# Shaping a nanobody against a Streptomyces acyl carrier protein

The target was an acyl carrier protein from Streptomyces, a member of a family that ferries growing acyl chains between enzymes.

Target sequence: MTTVLDRVTQILVSHLGVDEGQVTPDTGFKELGMDSLDLVEIIIRFEEEFASEADSGDEFEITDDQARKITTVDDAVTYLKSRGIQDR

Starting nanobody, numbered sequentially along the chain: QVQLVESGGGLVQAGDSLRLSCAASGRTRRLKGRAWFRQAPGKEREFVAAIIYLLGITYYADSVRGRFTISKDNAKNTVNLRMNSLKSEDTAIYYCAAATSFHGYGFLRHDAYDYWGQGTQVTVSS

Computed backbone of the complex, before any changes:
Amino acid sequence: MTTVLDRVTQILVSHLGVDEGQVTPDTGFKELGMDSLDLVEIIIRFEEEFASEADSGDEFEITDDQARKITTVDDAVTYLKSRGIQDR
Amino acid sequence: QVQLVESGGGLVQAGDSLRLSCAASGRTRRLKGRAWFRQAPGKEREFVAAIIYLLGITYYADSVRGRFTISKDNAKNTVNLRMNSLKSEDTAIYYCAAATSFHGYGFLRHDAYDYWGQGTQVTVSS
């Protein structure tokens, strides 16, 4: 069983080089040391990872307004699930 | 496919200002950012400025920081380069480029860009 949380966590671990155990739903992106460029790259990685599962298909895009609201790991997971992406 | 068309080049004197525009058309929904590069005679194409669409993050080459401003006009699908305090060293062909993805600071290199305009000449005389 691979959850949306698991997949978001792996993207963060791969990009930032942090330990998997340091990433919890309440973990803030700023607390992980992410700057604005990191956030942009992570958002692009989410778009690429989840596009085939999103309710908009290949038009899946995370807007500026949504990106500004995504400040914790749980914010990201919640938003992705709101777009039709499910745990596997 | 994406087409990029630059405009606004010309002959100006040192100290003048000039505004370049880069209009994008075609399948622009996948674009993640745009940049300006320039190439002077006998030199390699060099990075000038970039704007990453998400969050409007901008970057500038050291040689132009404080003098040039890149901006995006979403309504016209256009990116502009406002060039103030122009110097003879700014003389070059200016190219607009667009990318469908970014990885780290790779946006500083020309090979990160999928689409290119034909360029517009900027000539700064003393």

The site centred on a target helix running from S36 to E48, where hydrophobic L37, V40, I43 and I44 sat among charged residues. Beside it lay an acidic loop and a helical stretch bearing D64, A67 and R68. All structures and binding effects here are model predictions, and experiments might show otherwise.

Every substitution was in the nanobody, and each mutant was built on and compared with the running best, initially the starting design.

## The charged rim

R30Q+K32Q+Y53F+H103S sharply decreased predicted affinity. In CDR1, R30 and K32 had formed salt bridges with target D58 and E47, while H103 in CDR3 had hydrogen-bonded to target R45 and Y53 had only grazed D64. The mutant could not be placed reliably. Neutral glutamines cannot form salt bridges, a plausible cost against this acidic surface.

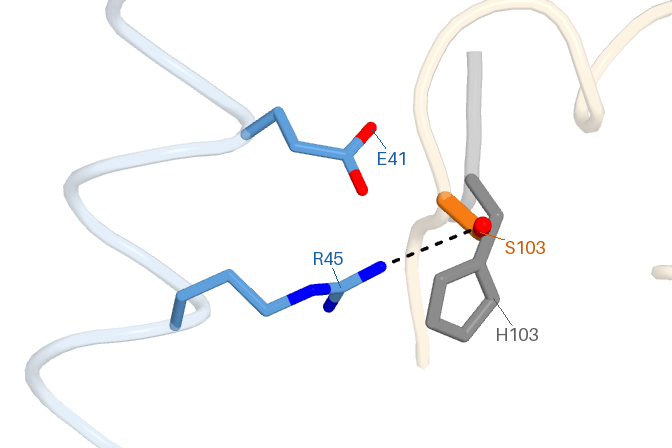
H103S is shown near target E41 and R45, with the old side chain gray, the new one orange and target residues blue. The close-ups each come from a single predicted structure, whose polar contacts are dashed; the text goes by what most predictions agree on, which may be fewer bonds.

With R29K+Y53E+S101E+F102D, the modelled interaction became far weaker. S101 had hydrogen-bonded to target R45 and E48, and the other replaced residues had touched only lightly. No dependable pose emerged, but the new carboxylates may have been repelled by target E41, E48 and D64.

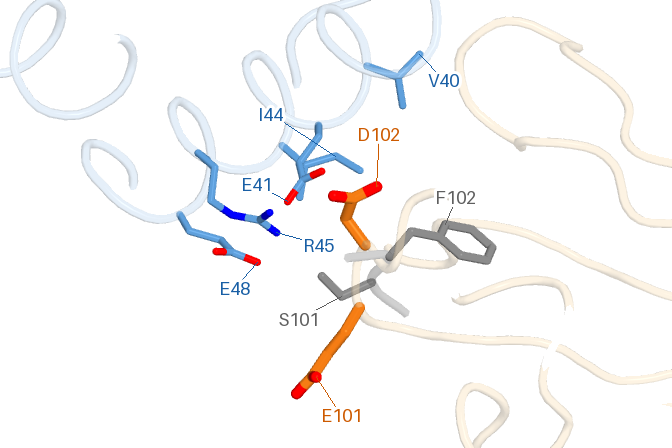
F102D and S101E are shown near target E41, I44, R45 and E48, with the mutant laid onto the earlier design's pose.

## The hydrophobic face around V40

I57L scored above the starting design and became the running best. This CDR2 residue lay against target S36 and V40 both before and after, so the contacts alone did not explain the gain. Leucine branches farther from the backbone than isoleucine and may have fitted the helix surface more comfortably.

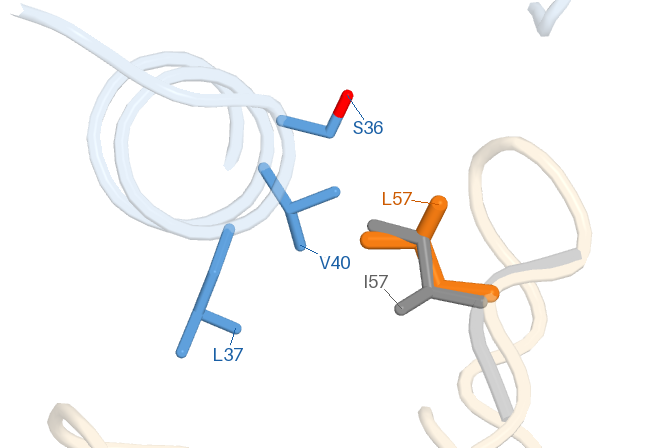
I57L is shown beside target S36, L37 and V40.

I52V+Y53L+F102L increased predicted affinity again and was carried forward. V52 settled against target V40, which isoleucine had only brushed, while position 53 still just grazed D64. Position 102 exchanged a backbone hydrogen bond to target R45 for packing against E41. Elsewhere, L55 reached target A67, Y105 gained a hydrogen bond to D35, and L57 left V40. Smaller side chains may have let the loops seat better, though no single substitution could be credited.

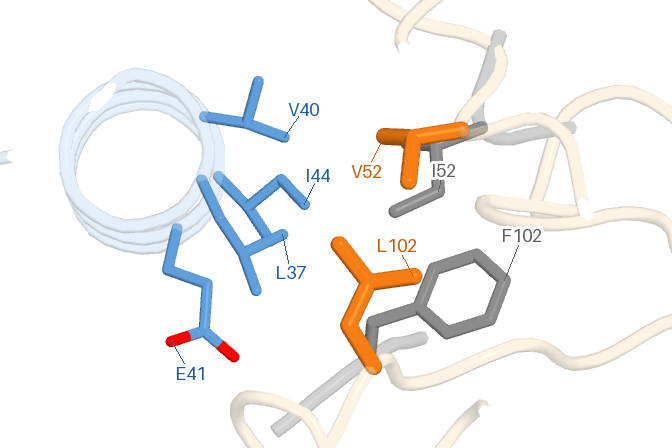
F102L and I52V are shown with target L37, V40, E41 and I44.

V52L+L55F+Y59I+F107V was predicted to impair binding severely. V52 and L55 had both rested on target V40, with L55 also reaching D64, A67 and R68. F107 had covered target L37, which Y59 only skimmed. The mutant had no trustworthy pose; crowding at V40 and less cover for L37 were both possible causes.

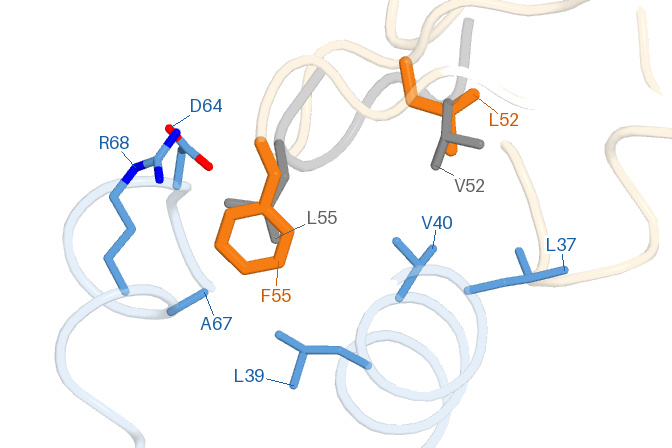
L55F and V52L are shown near target V40, D64, A67 and R68.

L55I+L57F+Y59V+G104F also scored far below the running best. L57 had lain against target S36, and the backbones of L55 and G104 had hydrogen-bonded to target D64 and E41, respectively. The new arrangement was uncertain. Glycine allows close approach and unusual backbone angles, either of which phenylalanine could have prevented.

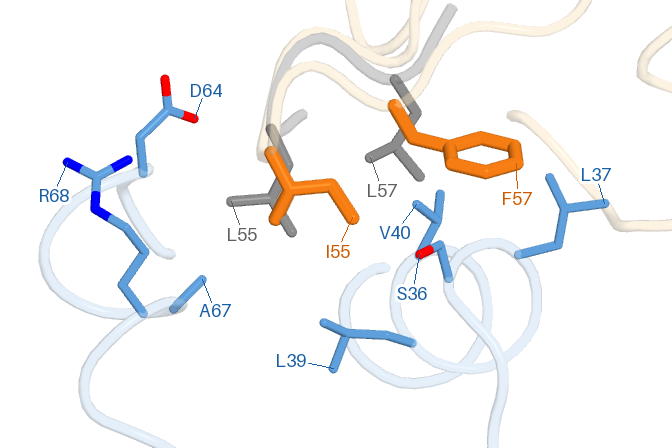
L55I and L57F are shown near target S36, V40, D64 and R68.

For L57F+Y59R+G104D+Y105W, predicted affinity fell steeply, with no reliable pose. Y105 had leaned on target L37 and hydrogen-bonded to D35, and tryptophan lacks its hydroxyl. Aspartate at 104 would also have put a negative charge beside target E41, the glycine's partner.

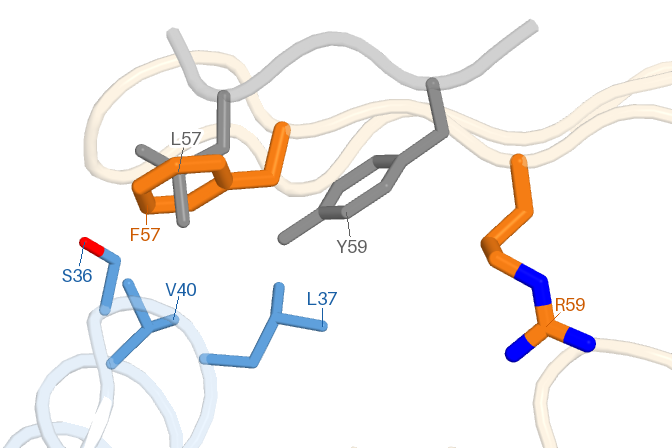
L57F and Y59R are shown near target S36, L37 and V40.

The modelled interaction got weaker with K32R+V52I+T100E+Y105H. R32 kept the lysine's contact with target I44 but lost the salt bridge to E47, and I52 loosened on V40 as L57 returned to it. H105 preserved the tyrosine's contacts with target D35 and L37, and position 100 had no steady partner either way. The changes at 32 and 52 therefore seemed the likelier costs.

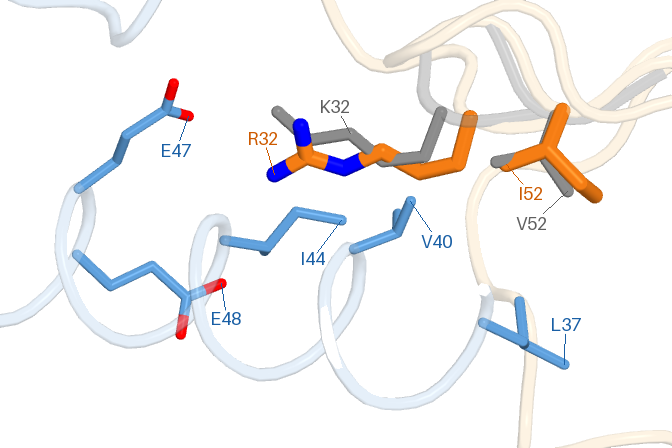
K32R and V52I are shown with target V40, I44 and E47.

## The CDR2 tip and its surroundings

L53V+L55V+L102W+G104V greatly decreased predicted affinity, leaving the pose unresolved. Valine at 55 might have been too short to span from target V40 to R68 as leucine had. Meanwhile, bulk was added at 102 and 104, which had both met target E41.

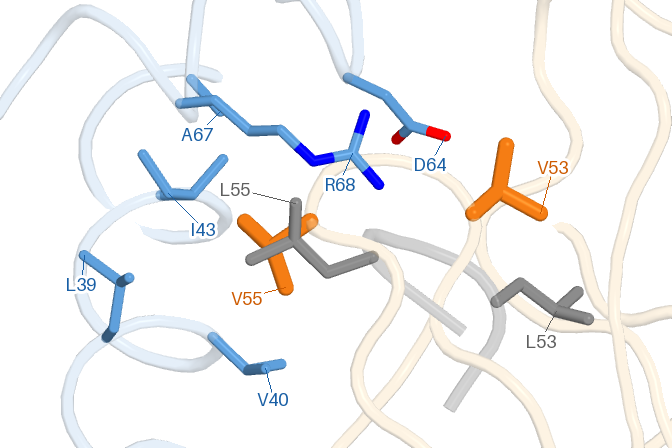
L55V and L53V are shown near target V40, I43, D64 and R68.

R34M left predicted affinity essentially unchanged and was not retained. Neither arginine nor methionine at this CDR1 position made steady contact with the target, suggesting that a positive charge contributed little without a partner.

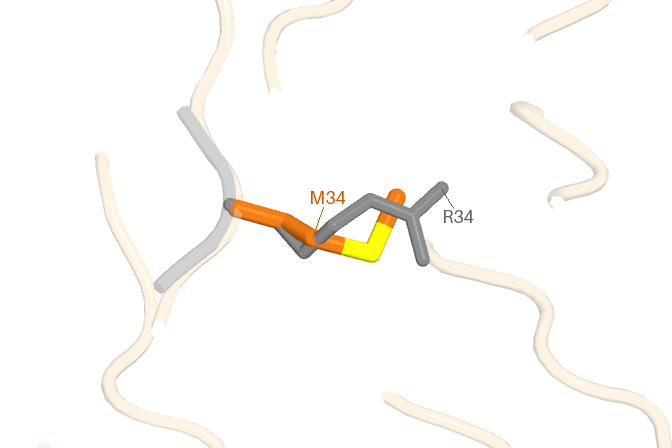
R34M is shown with no target residue close enough to be drawn.

L54F+L57F+F107E made the modelled interaction much weaker. L54 had nestled against target V40, I43 and D64, L57 against S36, and F107 against L37. No convincing pose was found. Rigid rings may have fitted poorly where leucines had sat, and glutamate was an unlikely partner for hydrophobic L37.

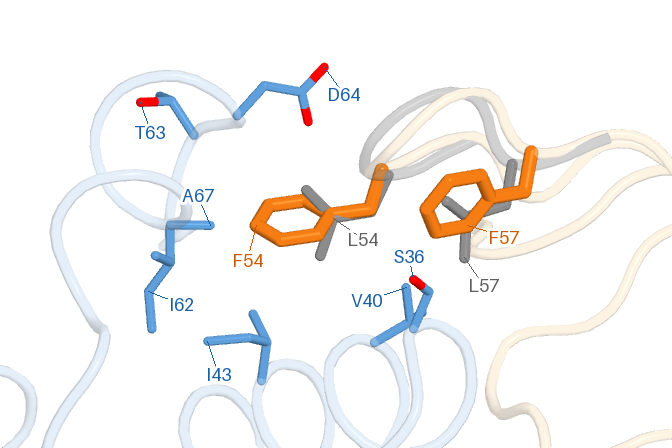
L54F and L57F are shown near target S36, V40, I43 and D64.

L54V+L55E+Y59F scored well below the running best, by a large margin, and could not be confidently positioned. Both leucines had shared target V40 and D64. Valine shortened one, while glutamate would have brought charge onto a hydrophobic patch and next to acidic D64.

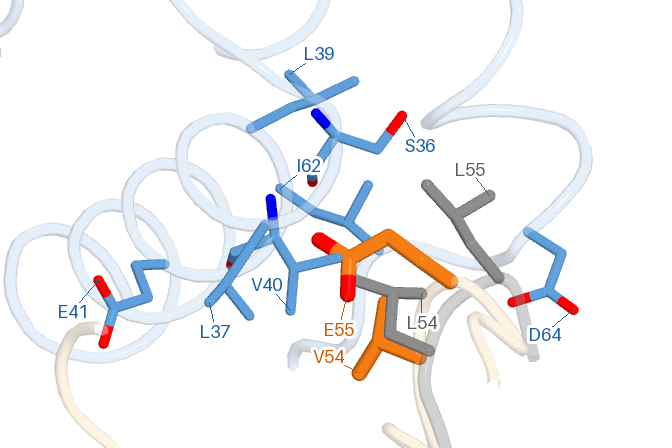
L55E and L54V are shown near target V40, I62 and D64, with the mutant laid onto the earlier design's pose.

## CDR3 and the region around L37

Y59F+L102F+G104E+Y105R was predicted to impair binding greatly. Yet F59 now packed against target L37, F102 extended from E41 to L37 and I44, and R30 hydrogen-bonded to the D58 backbone. R105 stayed on target L37, formed salt bridges with D35 and D38, and made a backbone hydrogen bond to E41. Against these gains, position 104 lost its own bond to target E41, and L55 left A67. Repulsion between E104 and target E41 may have contributed, but the contacts did not account for so large a drop.

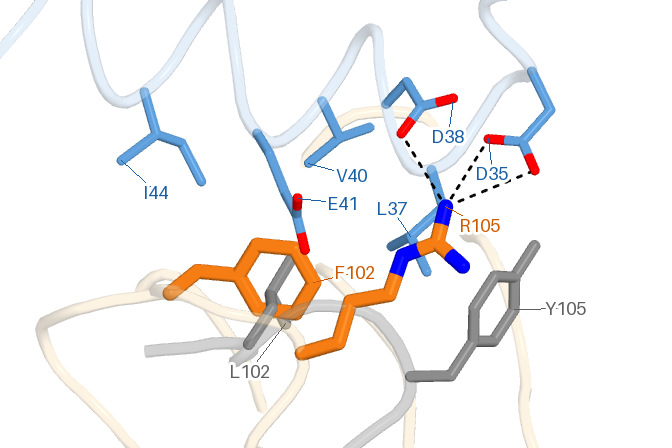
Y105R and L102F are shown with target D35, L37, D38, E41 and I44.

Predicted affinity dropped far with L54Q+Y105W+F107H, which gave no credible pose. Glutamine put a polar amide where L54 had met target V40 and I43. Both aromatics resting on target L37 changed too, so hydrophobic packing could have suffered in either loop.

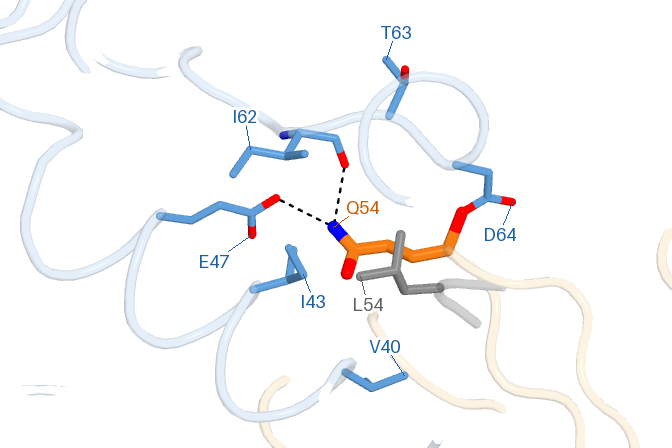
L54Q is shown near target V40, I43, I62 and D64.

G33V+H103E+Y105H+L108Y strengthened the modelled interaction and became the running best. H105 stayed on target L37 but gave up the tyrosine's hydrogen bond to D35. Position 103 still only skimmed target E41, and 33 and 108 had no steady contacts. However, L57 gained target L37, and L102 gained L37 and V40. The benefit may have come indirectly from reseated loops, and Y105H, also present in an earlier lower-scoring mutant, could not be singled out.

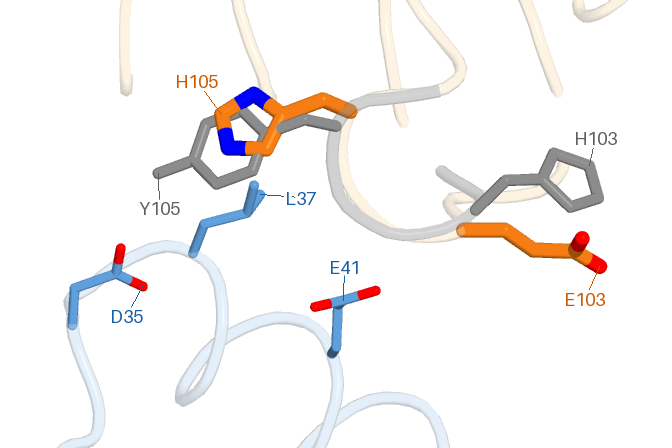
Y105H and H103E are shown with target D35, L37 and E41.

## Across the three loops

R34M+L55G+Y108M caused a large decrease in predicted affinity. G55 kept the backbone hydrogen bond to target D64 but lost all the leucine's packing. V52 also left target V40, and F107 left L37. Positions 34 and 108 made no steady contacts, and R34M alone had been neutral earlier, so the missing leucine side chain was the likeliest cause.

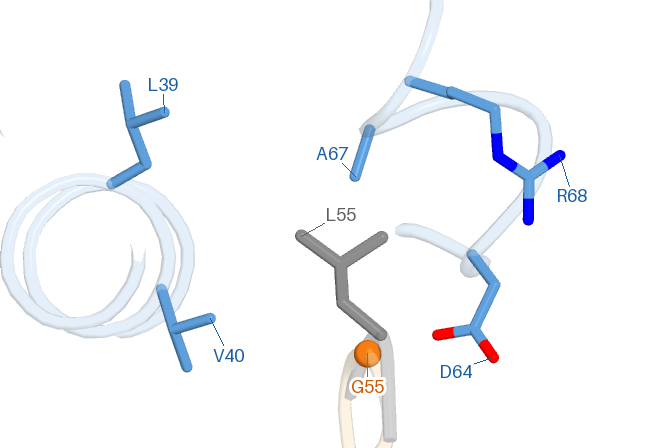
L55G is shown with target V40, D64, A67 and R68.

With K32D+L53P+L55V+Y59R, the modelled interaction weakened drastically and the pose was undetermined. Aspartate reversed the charge that had paired with target E47, valine shortened the side chain that had reached R68, and proline may have distorted CDR2.

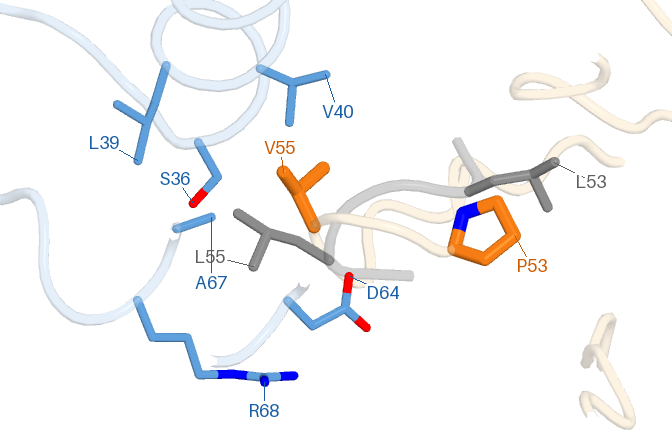
L55V and L53P are shown near target V40, D64 and R68, with the mutant laid onto the earlier design's pose.

K32R+V52I+H105Y+Y113A scored far below the running best. This time R32 kept the salt bridge to target E47, so losing it could not be a general explanation for the K32R mutants. I52 again loosened on target V40, and Y105 lost the histidine's contact with L37. Position 113 had no steady partner, but L102 left target L37 and V40, and G104 lost its bond to E41, suggesting that CDR3 had shifted.

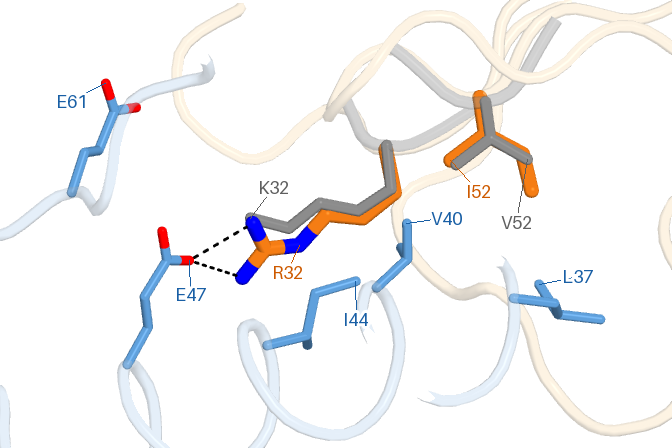
K32R and V52I are shown with target L37, V40, I44 and E47.

R29K+L53F+L54V+L102N was predicted to impair binding heavily, and no firm pose was obtained. R29 and L53 had been peripheral. By then, however, L54 lay against target V40, I43, I62, D64 and A67, and L102 against L37, V40, E41 and I44. Shortening one and making the other polar probably undermined this packing.

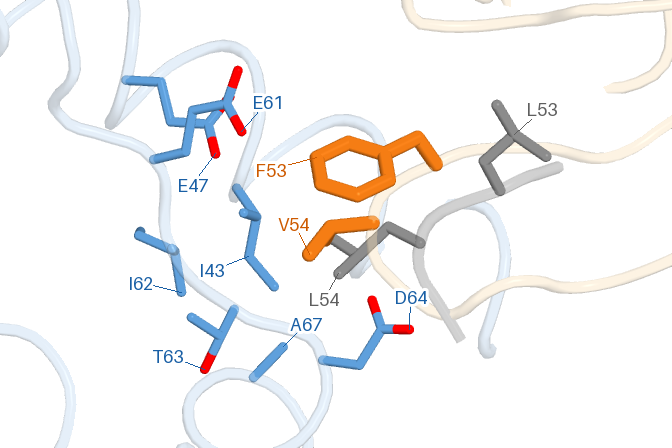
L54V and L53F are shown near target I43, I62, D64 and A67.

## What the target asks of a binder

The overall best design carried G33V+I52V+Y53L+I57L+F102L+H103E+Y105H+L108Y. It scored far above the start, and its predicted interface was moderately confident.

Final sequence: QVQLVESGGGLVQAGDSLRLSCAASGRTRRLKVRAWFRQAPGKEREFVAAIVLLLGLTYYADSVRGRFTISKDNAKNTVNLRMNSLKSEDTAIYYCAAATSLEGHGFYRHDAYDYWGQGTQVTVSS

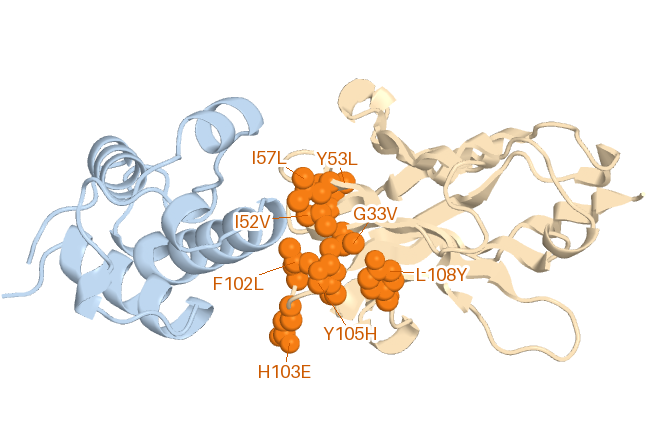
The final complex is shown with the target pale blue, the binder pale orange and side chains that differ from the start as orange spheres.

The predictions favored medium-sized aliphatic side chains over the target's hydrophobic face. V52, L54, L55 and L102 converged on target V40, with L54 extending to I43 and I62, L55 to A67 and R68, and L102 to I44. L57, L102, H105 and F107 surrounded target L37. Only the preference for leucine over isoleucine at 57 was isolated by a single substitution; the other preferences were inferred from combinations.

Around this core, the model favored lysine at 32, facing target E47, while framework K72 paired with D64. The backbones of L55 and G104 supplied hydrogen bonds to target D64 and E41.

The predictions argued against replacing L54, L55 or G104, enlarging V52, putting phenylalanine at 57, or placing polar or aromatic side chains at 102. They also disfavored mutants that shrank F107 or made it polar. Extra salt bridges did not guarantee higher predicted affinity, and the favored designs kept compact hydrophobic side chains close to target L37 and V40.